Designing an antibody against a DUF4167 protein

The target is a DUF4167 domain-containing protein from Archangiaceae. Its site is mostly helical and mixes hydrophobic, polar and charged side chains.

Target sequence: MTSAPQDTPQQPLTDEQKAEQYAQKIREHLEAARQLAADAGQLALHHGHAEATRRYVQLGKQLEFSEKIRGHAETADMRSYRHTEG

Starting antibody Fv: VH: QVQLQQSGPRLVRPSQTLSLTCAISGDSVSRRYTAWSWIRQSPSRGLEWLGRTYYATRWKNDYAVSVKSRITVNPDTSRNQFTLQLNSVTPEDTALYYCARSGGGSSFFEWNSLAYWGQGTLVTVSS VL: QSALTQPASVSGSPGQSITISCTGTSSDDVFEFGVNWYQQHPDKAPKVLLYEVSKRASGVSSRFSGSKSGNTASLTISGLQAEDQADYHCSSVLDGGQIVFGGGTKLTVL

Predicted starting complex, target first:
Amino acid sequence: MTSAPQDTPQQPLTDEQKAEQYAQKIREHLEAARQLAADAGQLALHHGHAEATRRYVQLGKQLEFSEKIRGHAETADMRSYRHTEG
Amino acid sequence: QVQLQQSGPRLVRPSQTLSLTCAISGDSVSRRYTAWSWIRQSPSRGLEWLGRTYYATRWKNDYAVSVKSRITVNPDTSRNQFTLQLNSVTPEDTALYYCARSGGGSSFFEWNSLAYWGQGTLVTVSS
Amino acid sequence: QSALTQPASVSGSPGQSITISCTGTSSDDVFEFGVNWYQQHPDKAPKVLLYEVSKRASGVSSRFSGSKSGNTASLTISGLQAEDQADYHCSSVLDGGQIVFGGGTKLTVL
């Protein structure tokens, strides 16, 4: 319910917090794309569309790799923010 | 934990319809992009996948070429189960029948695996 | 009859490594959409060991590994144990969503 006090001004997000939000949103979009690639591949498989199946399976693998890169980028970014404050 | 419990008659006469039921607990038969399969096993043919049903934007079926003209696999969302019907059976349809669910990940490869299996039902087709 | 050929039997002693092969019988790449391996003990349902060639299912020992080269997939069991005595089945997915199995391999540990 709405019983929480709301008279404290909301602080703007820091650049570190914005970076975390971008990383989170990218992760969400990559996961959605990965699921769709699997779904499209399965649909192509059902219809015997072998070339489309191959391409969607390949796309799924590339999206998994892209998520690994995104994770490494987030880790590096958070480390840089913390060293700047140090 | 997904569990699959099979039921159905164990003796069927030639030319009749073999009907088996697989009841699901710990999951929903209508879970999107999850495949529900029937497989059978006999000494002469080994493991033989028969067909599957799954929900995507609509219910779909894939059937093994060898039985495609005689098989129906149906979901039953109200009872959370799925069924096998195999028409016009002969003694060559005598086998141990299993139901199975695909793997549950977001991967094409897991979807096309058979990760959870029922206990098996030996069906004899004999006069 | 089966699109996938396995040896009928393989044997090994405890502690050894053994390999079970699974070969496509056609010139098509029957494993382009992966290969799955199942273990089946007597009077029990099959249990998935590996999917996507080499990925282990949850709870499967790292003694089980998989590979493929050309039209042959391989399951390797290292450090063989008595409990590994079972039937092993390979499986693949073909056009139209057809799932096919090999004829099975009986592994004897002795």

All structures and outcomes here are computed predictions about the interface, not measurements. Residues are numbered sequentially along each chain. Each variant is made from, and compared with, the best design so far, called the reference.

1. Light-chain Gly96 makes a backbone-to-backbone hydrogen bond with target Leu45. How would Gly96Val affect the interaction? It is predicted to weaken it. The variant has no reliable pose, but a branched side chain may crowd this close approach of backbones.

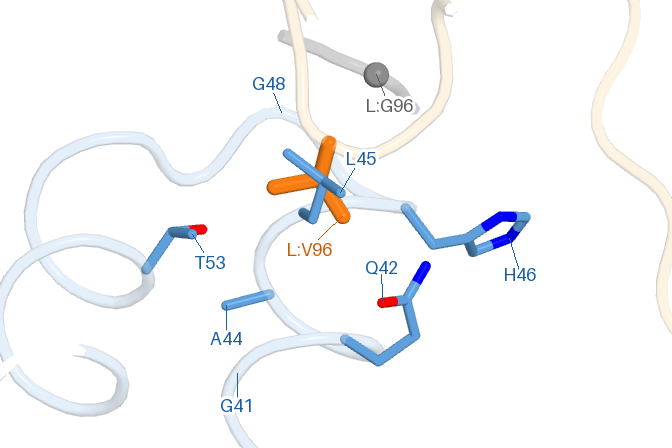
Light-chain Gly96Val overlaid on the reference pose near target Leu45 and His46, with the old residue gray, the new orange and the target blue. The close-ups each come from a single predicted structure, whose polar contacts are dashed; the text counts only contacts that most of the models share.

2. Heavy-chain Arg52 grazes target Gln42 and Leu45, while heavy-chain Phe108 and light-chain Phe33 cover the patch around target Leu45 and Thr53. Will a variant combining heavy-chain Arg52Lys and Phe108Asn with light-chain Phe33Arg bind worse? Yes, by prediction. No dependable pose emerges. Losing both aromatic rings is a plausible cause, though no single change can be blamed.

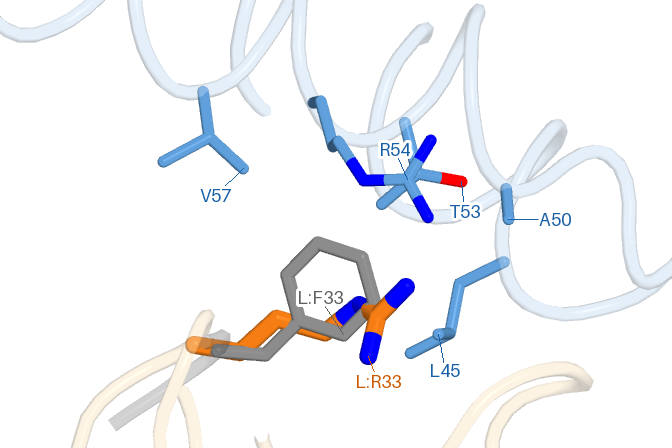
Light-chain Phe33Arg overlaid on the reference pose near target Leu45, Thr53 and Arg54.

3. Light-chain Glu52 only brushes target Lys61. Does Glu52Asp come out better, worse or tied? Worse, in the computed ranking. Its placement is uncertain. The shorter acid may reach the lysine less easily, but so faint a contact explains little.

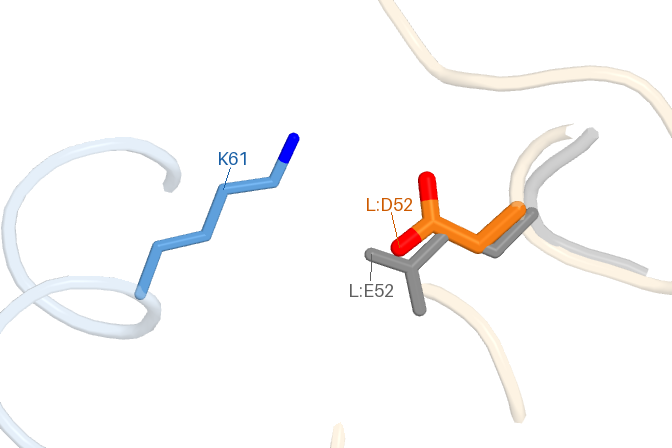
Light-chain Glu52Asp with target Lys61.

4. Light-chain Gly97 also bonds through its backbone to that of target Leu45. Could Gly97Ala weaken the interaction? Yes, it is expected to. The pose is unresolved, but even a methyl group may be too bulky here, or the loop may need glycine's flexibility.

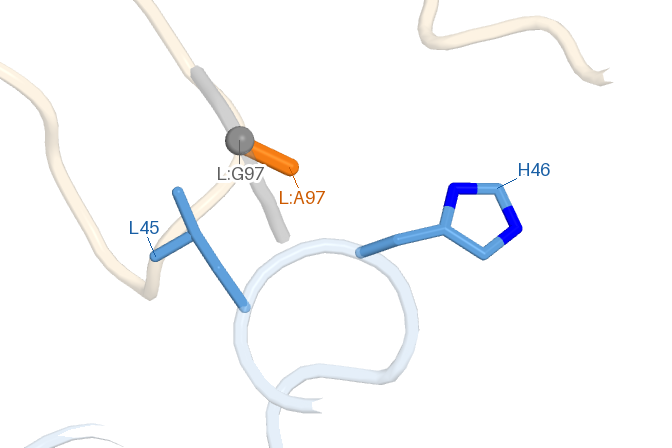
Light-chain Gly97Ala overlaid on the reference pose beside target Leu45 and His46.

5. Heavy-chain Ser107 lightly contacts target Ala38. Is Ser107Tyr expected to enhance or reduce affinity? To reduce it, so the starting design remains the reference. Without a trustworthy pose, poor accommodation of the large ring is only a guess.

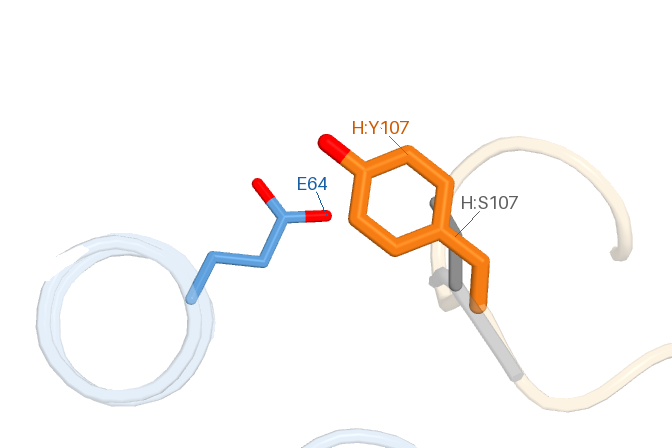
Heavy-chain Ser107Tyr with target Glu64.

6. Heavy-chain Trp111 rests against target Gln42. Does Trp111Arg leave binding better or worse than the reference? Better, as modelled, and the change is kept. The arginine lies against target Ala38, hydrogen-bonds to Gln42 and forms a salt bridge with Asp39. That charge pairing, unavailable to tryptophan, probably helps, although neighboring contacts also shift.

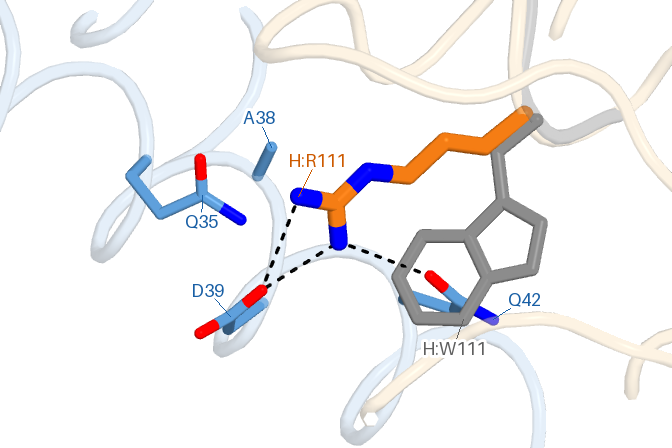
Heavy-chain Trp111Arg with target Ala38, Asp39 and Gln42.

7. Light-chain Phe33 lies against target Leu45, Thr53 and Arg54. What would Phe33Glu do to the interaction? It is predicted to weaken it greatly, and no reliable pose results. Glutamate could in principle pair with target Arg54, but it likely sits badly against the leucine that the ring covers.

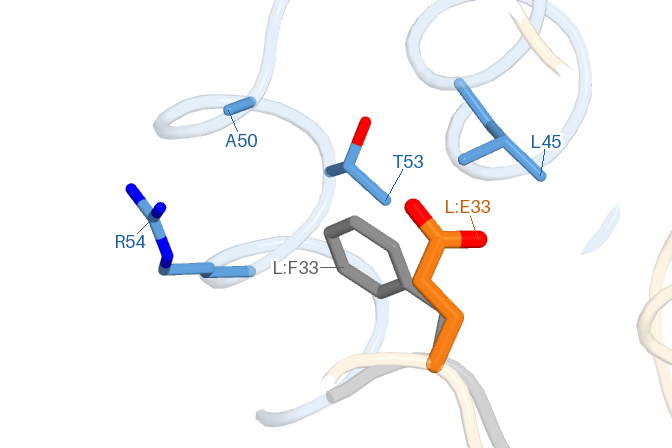
Light-chain Phe33Glu overlaid on the reference pose near target Leu45, Thr53 and Arg54.

8. Heavy-chain Tyr33 touches target Asp39 and Gln42, heavy-chain Phe108 spans target Gly41, Gln42, Leu45, Thr53 and Val57, and light-chain Gly96 bonds to target Leu45. Will heavy-chain Tyr33Trp and Phe108Ile plus light-chain Gly96Ala worsen binding? Yes, according to the prediction. The tryptophan adds contact with target Leu43, but the isoleucine misses target Thr53 and Val57, and the alanine loses the backbone bond. These losses may outweigh the gain, though their effects cannot be separated.

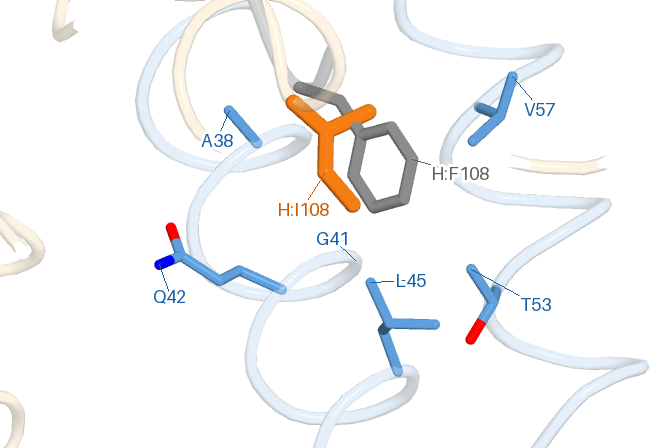
Heavy-chain Phe108Ile with target Gly41, Leu45, Thr53 and Val57.

9. Light-chain Glu32 forms a salt bridge with target Arg54. Is Glu32Gln better, worse or a tie? It is computed to be worse. Glutamine holds the arginine through a hydrogen bond instead. Since the side chain is similar in size, the missing charge is the likely cause.

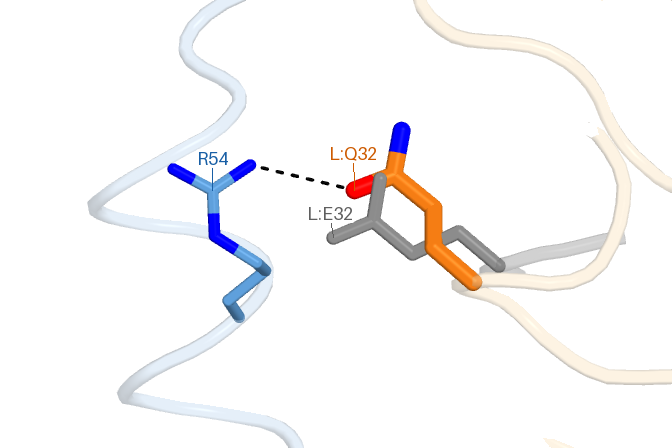
Light-chain Glu32Gln with target Arg54.

10. Heavy-chain Thr57 has no consistent contact with the target. Could Thr57Phe weaken the interaction? Unlikely; it is predicted to strengthen it, and this variant becomes the reference. The ring reaches target Leu43, probably burying hydrophobic surface beyond threonine's reach. Heavy-chain Arg32 also gains a salt bridge with target Asp39.

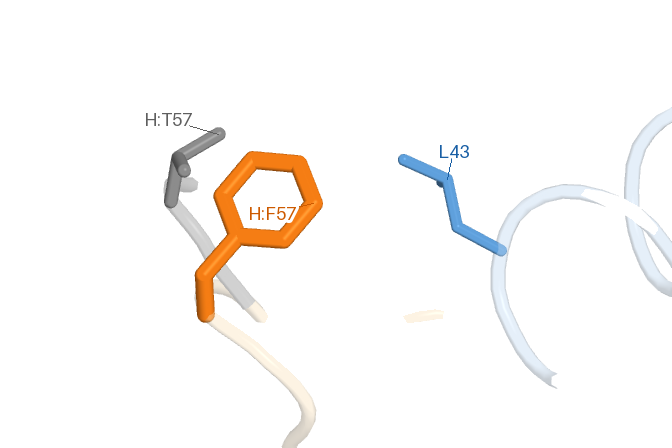
Heavy-chain Thr57Phe with target Leu43.

11. Light-chain Phe33 still covers target Leu45, Thr53 and Arg54. Should Phe33Ser raise or lower affinity? It is expected to lower it sharply. The variant cannot be placed with confidence. Serine, like glutamate, lacks a broad nonpolar face, which suggests that this patch depends on one.

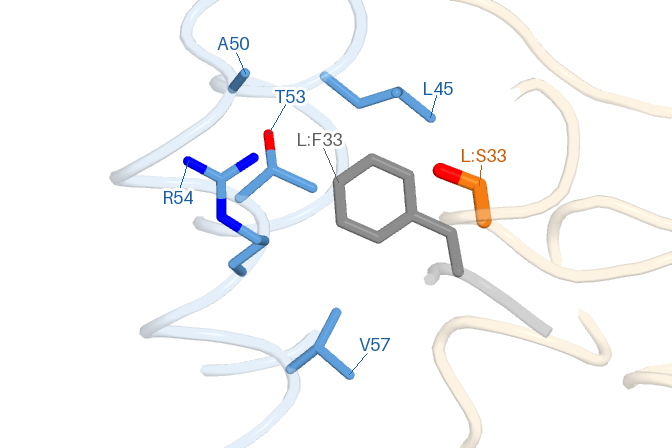
Light-chain Phe33Ser with target Leu45, Thr53 and Arg54.

12. Heavy-chain Ala56 makes no lasting contact with the target. Does Ala56Ile bind better or worse than the reference? Better, by prediction, and it is carried forward. Isoleucine fits against target Asp39, Gln42 and Leu43, likely filling space that alanine leaves empty. New hydrogen bonds also appear elsewhere, including a backbone bond between heavy-chain Asn61 and target His46.

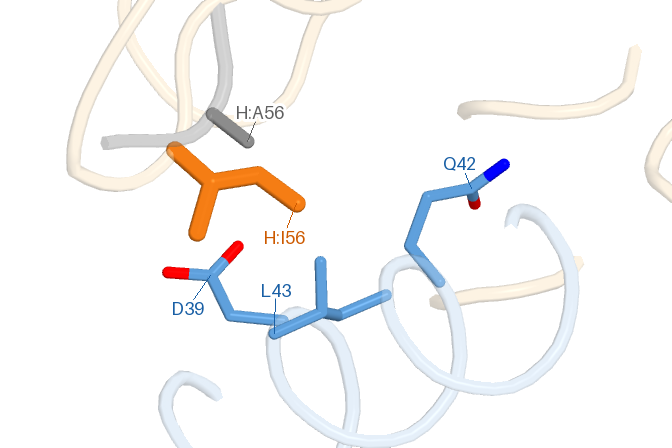
Heavy-chain Ala56Ile with target Asp39, Gln42 and Leu43.

13. Heavy-chain Arg111 pairs with target Asp39 and leans on Gln42. How would Arg111Asn alter the interaction? It would weaken the modelled interaction severely. Asparagine still touches target Gln42, but target Asp39 loses its salt bridges to both this position and heavy-chain Arg32. Arginine outranks both tryptophan and asparagine, pointing to a need for a long, positive side chain.

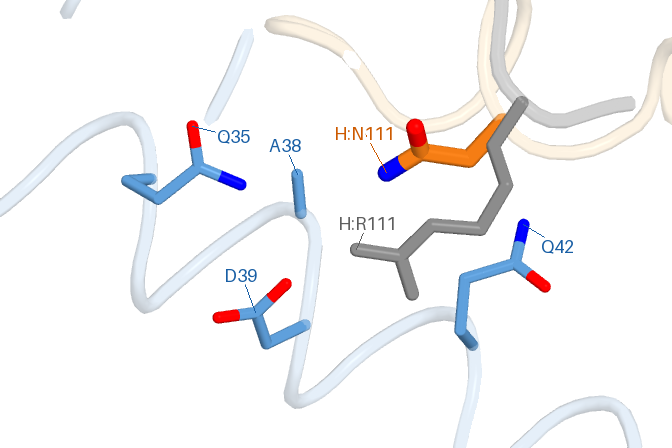
Heavy-chain Arg111Asn with target Asp39 and Gln42.

14. Heavy-chain Tyr33 contacts target Gln35 and Asp39, heavy-chain Ile56 meets target Asp39, Gln42 and Leu43, and heavy-chain Lys60 skims target Leu43, His46 and His47. Will Tyr33Gly, Ile56Leu and Lys60Leu together worsen binding? No, predicted binding improves, and all are kept. Heavy-chain Leu60 settles against target Leu43 and His46, while heavy-chain Leu56 retains target Asp39 and Gln42. The glycine gives up the tyrosine's contacts, and heavy-chain Arg32 now bonds to target Gln35. Closer nonpolar packing and more room for that arginine may both help, but no change is tested alone.

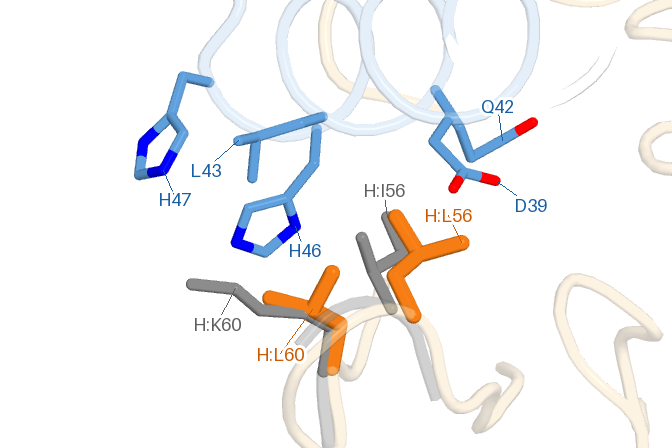
Heavy-chain Ile56Leu and Lys60Leu with target Asp39, Gln42, Leu43 and His46.

15. Heavy-chain Phe109 sits against target Val57 and Lys61. Is Phe109Tyr better, worse or tied? About tied in the prediction, so the reference stands. Tyrosine keeps the same contacts, and its hydroxyl appears to add little.

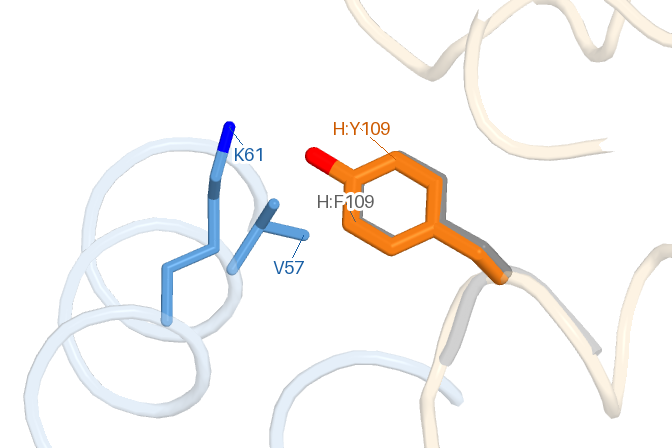
Heavy-chain Phe109Tyr with target Val57 and Lys61.

The best design is variant 14, which is predicted to bind far better than the start and has a confidently modelled interface. It carries heavy-chain Tyr33Gly, Ala56Leu, Thr57Phe, Lys60Leu and Trp111Arg, with the light chain unchanged.

Final sequence: VH: QVQLQQSGPRLVRPSQTLSLTCAISGDSVSRRGTAWSWIRQSPSRGLEWLGRTYYLFRWLNDYAVSVKSRITVNPDTSRNQFTLQLNSVTPEDTALYYCARSGGGSSFFERNSLAYWGQGTLVTVSS VL: QSALTQPASVSGSPGQSITISCTGTSSDDVFEFGVNWYQQHPDKAPKVLLYEVSKRASGVSSRFSGSKSGNTASLTISGLQAEDQADYHCSSVLDGGQIVFGGGTKLTVL

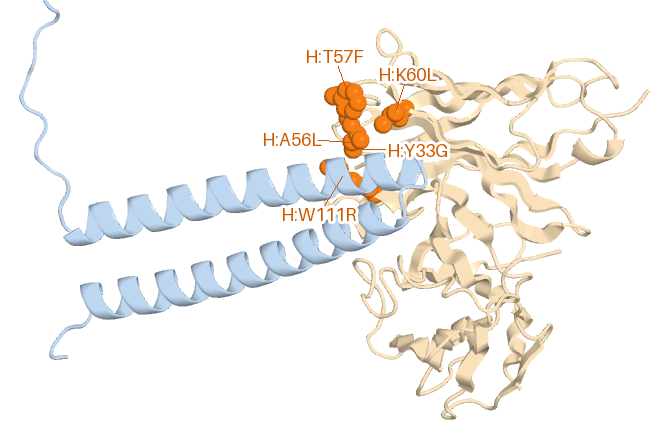
The final complex, with the target pale blue, the antibody pale orange and side chains that differ from the start as orange spheres.

For this target, the predictions favor aromatic cover of its Leu45, Thr53 and Val57 patch. The evidence is clearest for light-chain Phe33, while heavy-chain Phe108 is tested only in combinations, and heavy-chain position 109 accepts phenylalanine or tyrosine. They also favor substantial hydrophobic side chains at heavy-chain positions 56 and 57, and perhaps 60, around target Gln42, Leu43 and His46. Charges do best when matched: heavy-chain Arg111 with target Asp39, and light-chain Glu32 with target Arg54.

Glycine is preferred at light-chain positions 96 and 97, where the backbone meets target Leu45. The predictions argue against enlarging those glycines, placing tyrosine at heavy-chain position 107, shortening light-chain Glu52, neutralizing either salt bridge, or trading the aromatic cover for small polar or charged side chains.